# Side-chain edits in a minibinder against a putative acyl dehydratase

Target, a putative acyl dehydratase from Pseudomonadota: MTAAADRYFEDFAKGEVFPLAGITVTESQIIDFALRFDPQPFHLDREAAARSPMGGLVASGFHTLALSFRLFIDRGLFRACSIGGAGLADVRWIRPIRPGDTLGGRVTVIDTRPIPDARDRGIGRFLFEMFNQDEEPVLSYVGSVVLRRRPAAQEVAG

Starting binder, 81 residues: PRPEDMTKEQNRELIAEYERQLKPLQKRFSAAWVDMMANGGNGNKEALAKLQGIFHQMLPISWALGHTEKVLKAKEEADAS

The target site combines a hydrophobic patch (Phe37, Phe62, Leu65), exposed backbone from Leu88 to Trp93, and a loop continuing through Pro96. The binder covers it with two helices and their connecting loop. All structures and binding changes here are computational predictions rather than observations.

Each candidate modifies the baseline, meaning the best design so far. Edited positions always belong to the binder.

## Phe55Gln/Glu69Asp

With these edits, the binder is predicted to bind worse. On helix 2, Phe55 contacts target Gly61, Phe62 and Trp93, while Glu69 forms a salt bridge with target Arg92. The candidate has no reliable pose, so lost hydrophobic packing and a shorter acid are only possible causes. The start remains the baseline.

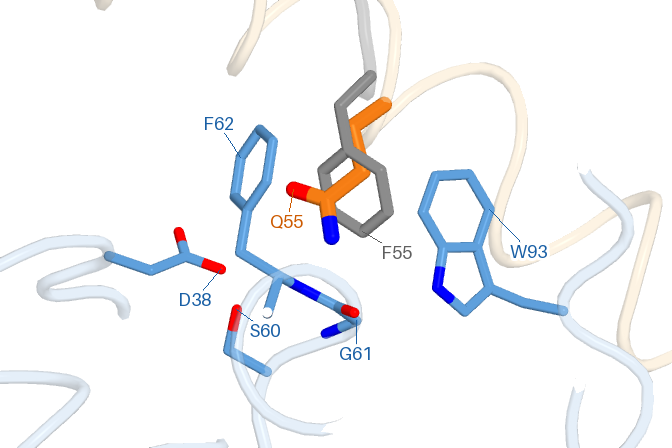
Phe55Gln near target Gly61, Phe62 and Trp93, with the old side chain gray, the new orange and the target blue. The close-ups each come from a single predicted structure, whose polar contacts are dashed; the text goes by what most predictions agree on, which may be fewer bonds.

## Asn42Val/Phe55Met/Trp63Phe

This combination seems strongly favorable in the model and becomes the baseline. Trp63 packed only against target Pro96, whereas Phe63 also reaches Met54, Trp93, Ile94 and Arg95, suggesting that the smaller ring fits better. Met55 keeps its predecessor's partners, and loop residue Val42 only grazes target Phe37, which Asn42 rested against. No single edit can take the credit.

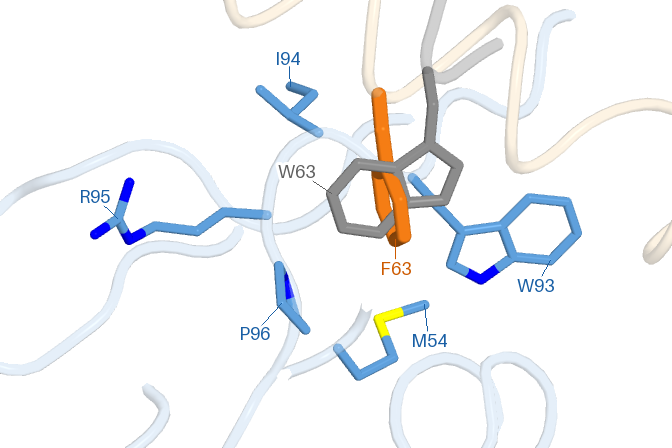
Trp63Phe with target Met54 and Trp93 through Pro96.

## Gln26Glu/Ser62Leu

Compared with the baseline, this candidate shows a large loss of predicted affinity. Gln26 and Ser62 hydrogen-bond to the target backbone at Val91 and Trp93, respectively. The new placement is uncertain, but leucine's side chain cannot hydrogen-bond, and glutamate may repel target Asp90.

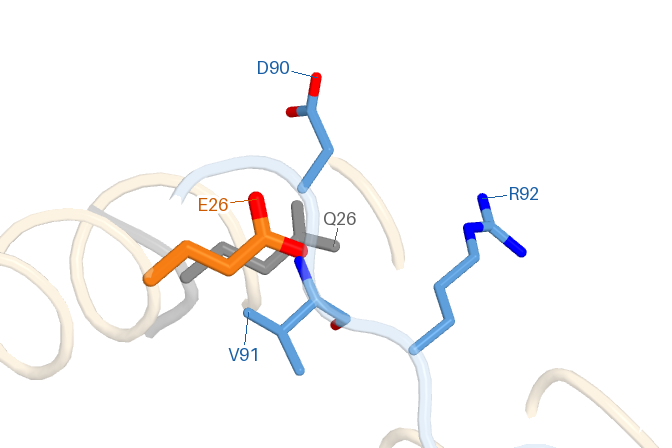
Gln26Glu beside target Asp90, Val91 and Arg92.

## Leu48Met/Lys70His

If these edits are made, the binder is expected to bind about equally well, so the baseline stands. Met48 keeps target Phe62 but loses Phe37. His70 gives up lysine's salt bridge with target Glu136, perhaps offset by less repulsion from target Arg95.

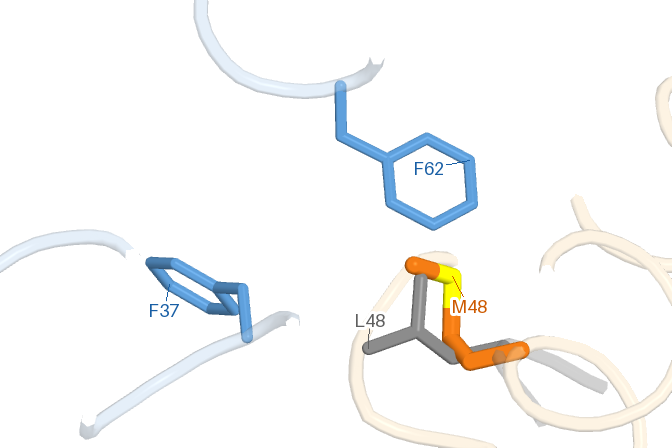
Leu48Met with target Phe37 and Phe62.

## Leu48Phe/Leu65Met

This helix 2 pair appears favorable to modelled binding and is carried forward. Position 48 still contacts target Phe37 and Phe62, and position 65 still meets target Arg92. An aromatic ring may fill the space beside the two phenylalanines better, though unchanged partners leave the gain unexplained.

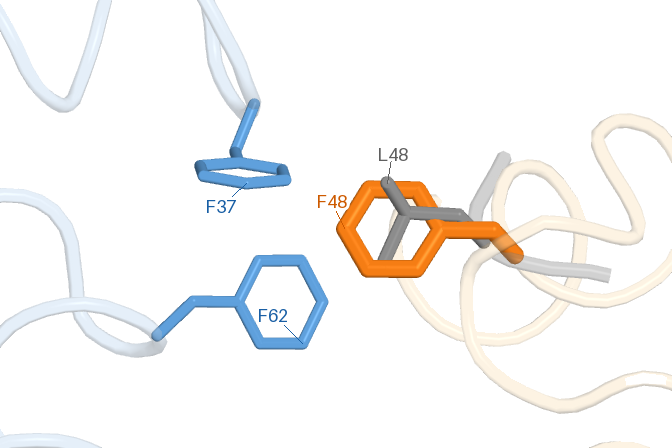
Leu48Phe with target Phe37 and Phe62.

## Met55Ile/Leu59Arg/Phe63Tyr

Relative to the baseline, computed affinity falls sharply. Ile55 loses target Gly61, Arg59 trades target Trp93 for Met54, and Tyr63 loses that same Met54. Branching, charge and an added hydroxyl could each disturb this largely hydrophobic cluster.

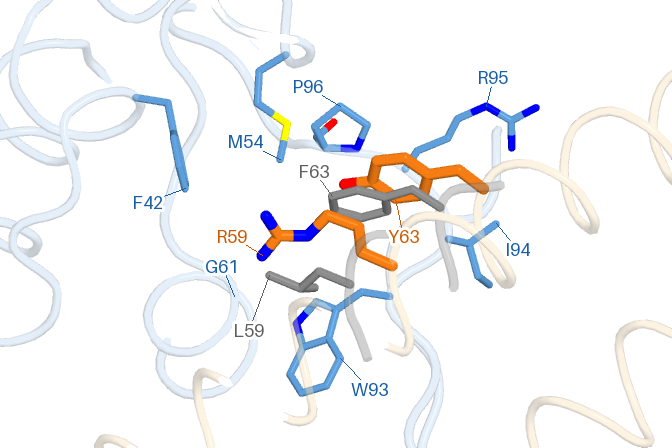
Phe63Tyr and Leu59Arg near target Met54, Trp93 and Pro96.

## Leu51Glu/Leu59Phe

Make these edits and the binder is predicted to bind far worse. Leu51 lies against target Phe62, and Leu59 against target Trp93. No dependable pose emerges, but burying a carboxylate beside a phenyl ring is plausibly costly.

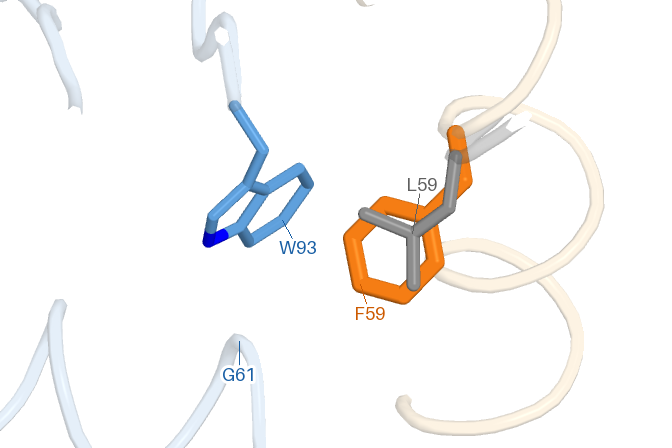
Leu59Phe beside target Gly61 and Trp93.

## Met58Leu/Phe63Val

In the model, this pair looks strongly unfavorable. Met58 packed against target Trp93, which Leu58 merely brushes. Val63 reduces phenylalanine's broad contact to a light touch on target Trp93 and Ile94. Both replacements seem too short.

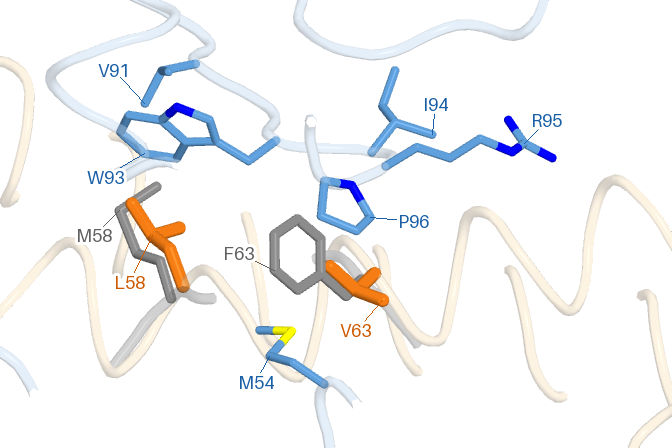
Phe63Val and Met58Leu near target Val91, Trp93 and Ile94.

## Phe29Trp/Met55Trp/His56Gln

Against the baseline, this candidate shows a large predicted loss of affinity. Phe29 and Met55 both contact target Phe62 and Trp93, while His56 hydrogen-bonds to target Asp38. Two tryptophans may overcrowd the shared patch, although the candidate cannot be placed well enough to tell.

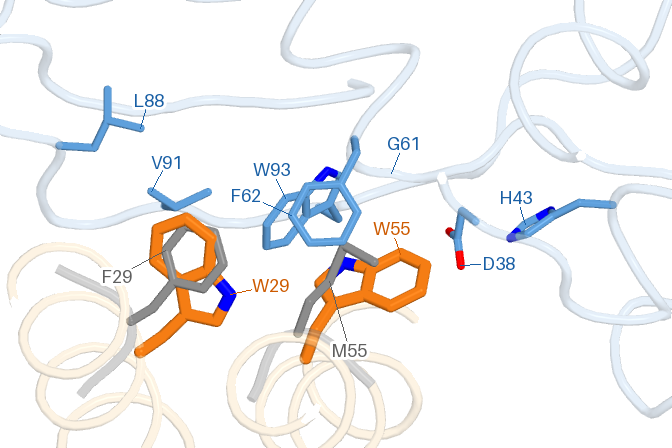
Phe29Trp and Met55Trp near target Phe62, Val91 and Trp93.

## Ser62His/Phe63Trp

With this pair, binding is expected to be much weaker. His62 retains serine's hydrogen bond to the target Trp93 backbone, and Trp63 adds another. However, position 63 stops packing against target Trp93 and Arg95, and binder Lys70 loses its salt bridge. Extra bulk may spoil the fit.

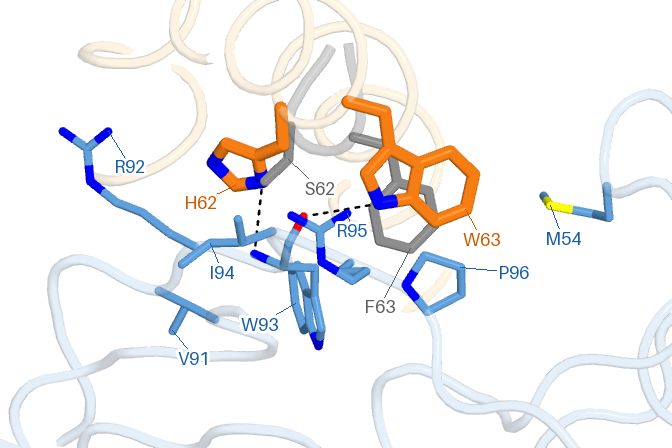
Phe63Trp and Ser62His along target Val91 through Pro96.

## Leu59Ser/Phe63Asn/Glu69Ile

These edits appear highly unfavorable to computed binding. Leu59 and Phe63, both packed against target Trp93, become small and polar, and Ile69 cannot keep the salt bridge to target Arg92. Those losses are likely causes, but there is no trustworthy pose to check.

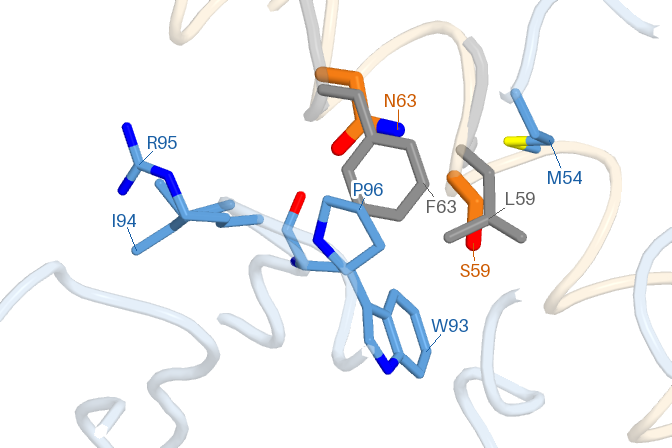
Phe63Asn and Leu59Ser near target Met54, Trp93 and Pro96.

## Ser62Trp/Lys70Glu

Compared with the baseline, predicted affinity drops steeply, and the bound arrangement is unresolved. Ser62 sits close to the target Trp93 backbone, probably leaving little room for an indole. Glu70 would also replace lysine's attraction to target Glu136 with repulsion.

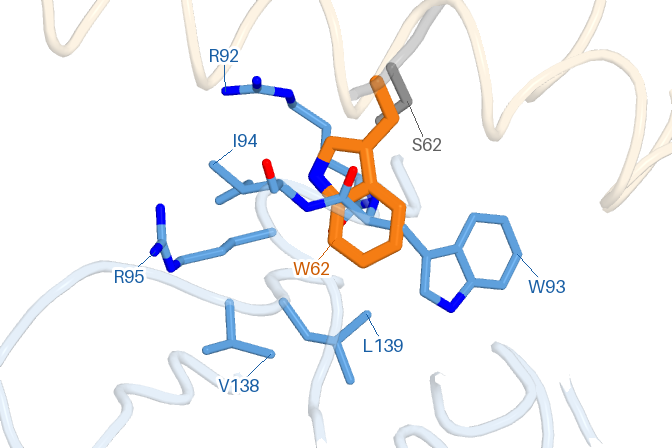
Ser62Trp laid onto the baseline's pose, near target Arg92, Trp93 and Ile94.

## Trp33Tyr/Lys70Asp

If both edits are made, predicted binding stays about the same, and neither is kept. On helix 1, Tyr33 retains target Leu88 and adds Gly87. Asp70 forms a salt bridge with target Arg95 in place of lysine's with Glu136, suggesting that either charge can find a partner here.

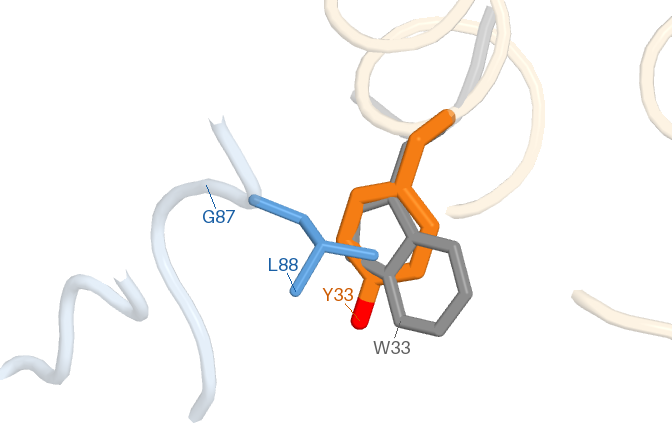
Trp33Tyr beside target Gly87 and Leu88.

## Val34Ile/Leu59Phe

This pair seems unfavorable in the model. Position 34 only skims target Ala86 and Gly87 with either side chain, while Phe59 keeps target Trp93 and adds Met54. The contacts do not explain the decline.

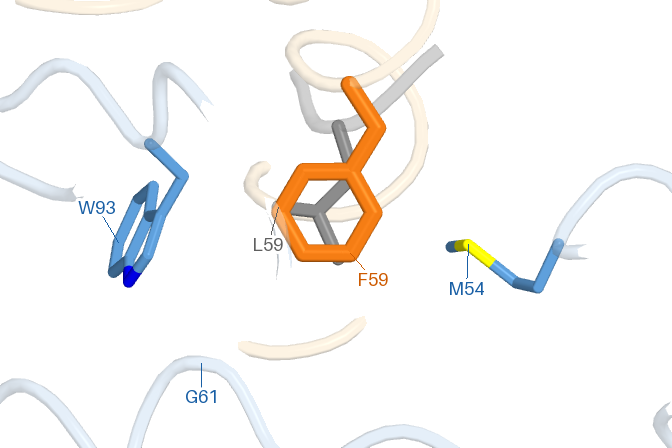
Leu59Phe with target Met54, Gly61 and Trp93.

## Gln26Asn/Gln52Leu

Relative to the baseline, this candidate gains predicted affinity and takes its place. Gln26 hydrogen-bonded to the target backbone at Val91, and the shorter Asn26 bonds at both Asp90 and Val91. Leu52 gives up hydrogen bonds to target Phe37 and Asp38, packing against Asp38 while keeping Phe62. Better amide geometry, added hydrophobic burial or both could be responsible.

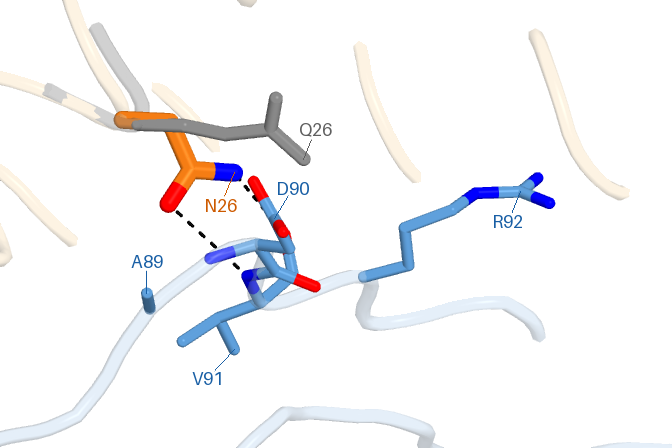
Gln26Asn along target Ala89 through Arg92.

## Leu59Gln/Ser62Gln/Glu69Gln

With these glutamines, the binder is predicted to bind far worse. Gln59 still meets target Trp93, and Gln62 adds a hydrogen bond to the target Val91 backbone. But target Arg92 loses both its salt bridge and its contact with binder Met65. Those losses, polarity at 59 or bulk at 62 may outweigh the new bond.

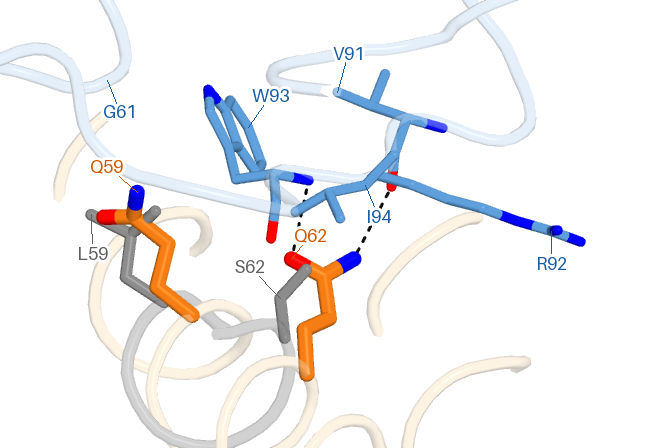
Ser62Gln and Leu59Gln near target Val91, Arg92 and Trp93.

## Asn26Asp/Lys70Tyr

This pair appears unfavorable to modelled binding. Asp26 keeps asparagine's backbone hydrogen bonds but brings negative charge beside target Asp90. Tyr70 loses the bridge to target Glu136. Since other candidates lost that bridge with little effect, repulsion at 26 is the likelier cause.

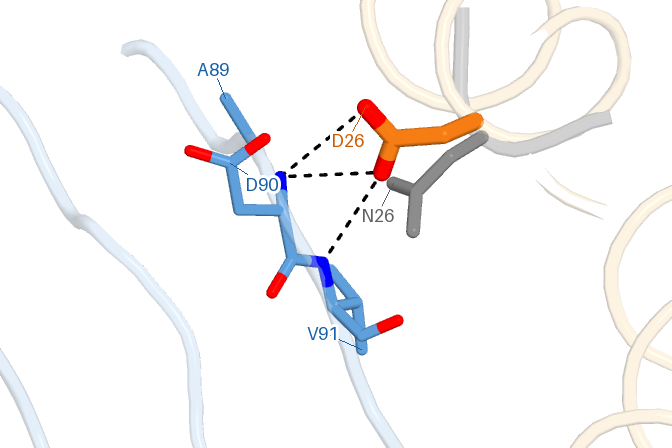
Asn26Asp beside target Ala89, Asp90 and Val91.

## The best design and what the target wants

The best design carries Gln26Asn/Asn42Val/Leu48Phe/Gln52Leu/Phe55Met/Trp63Phe/Leu65Met. It is predicted to bind far better than the start, with a confidently modelled interface.

Final sequence: PRPEDMTKEQNRELIAEYERQLKPLNKRFSAAWVDMMANGGVGNKEAFAKLLGIMHQMLPISFAMGHTEKVLKAKEEADAS

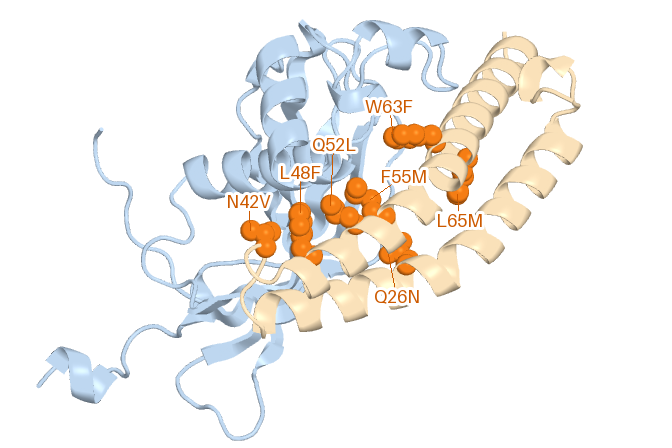
The final complex, with the target pale blue, the binder pale orange and side chains that differ from the start as orange spheres.

The predictions favor closely fitted hydrophobic side chains around target Trp93, supplied by binder Phe29, Met55, Met58, Leu59 and Phe63. Binder Val42, Phe48 and Leu52 cover the neighboring patch around target Phe62.

Along the target backbone, they favor compact, neutral hydrogen-bonding residues, namely binder Asn26 and Ser62, alongside the unedited Ser30. The best design also keeps His56 against target Asp38 and places Met65 and Glu69 against target Arg92. Binder positions 33 and 70 look more tolerant.

On the binder, the predictions argue against acids at 26 or 51, bulky residues at 62, polar replacements around target Trp93, and either shrinking or enlarging Phe63. Because every candidate combines edits, these preferences for individual positions remain inferences.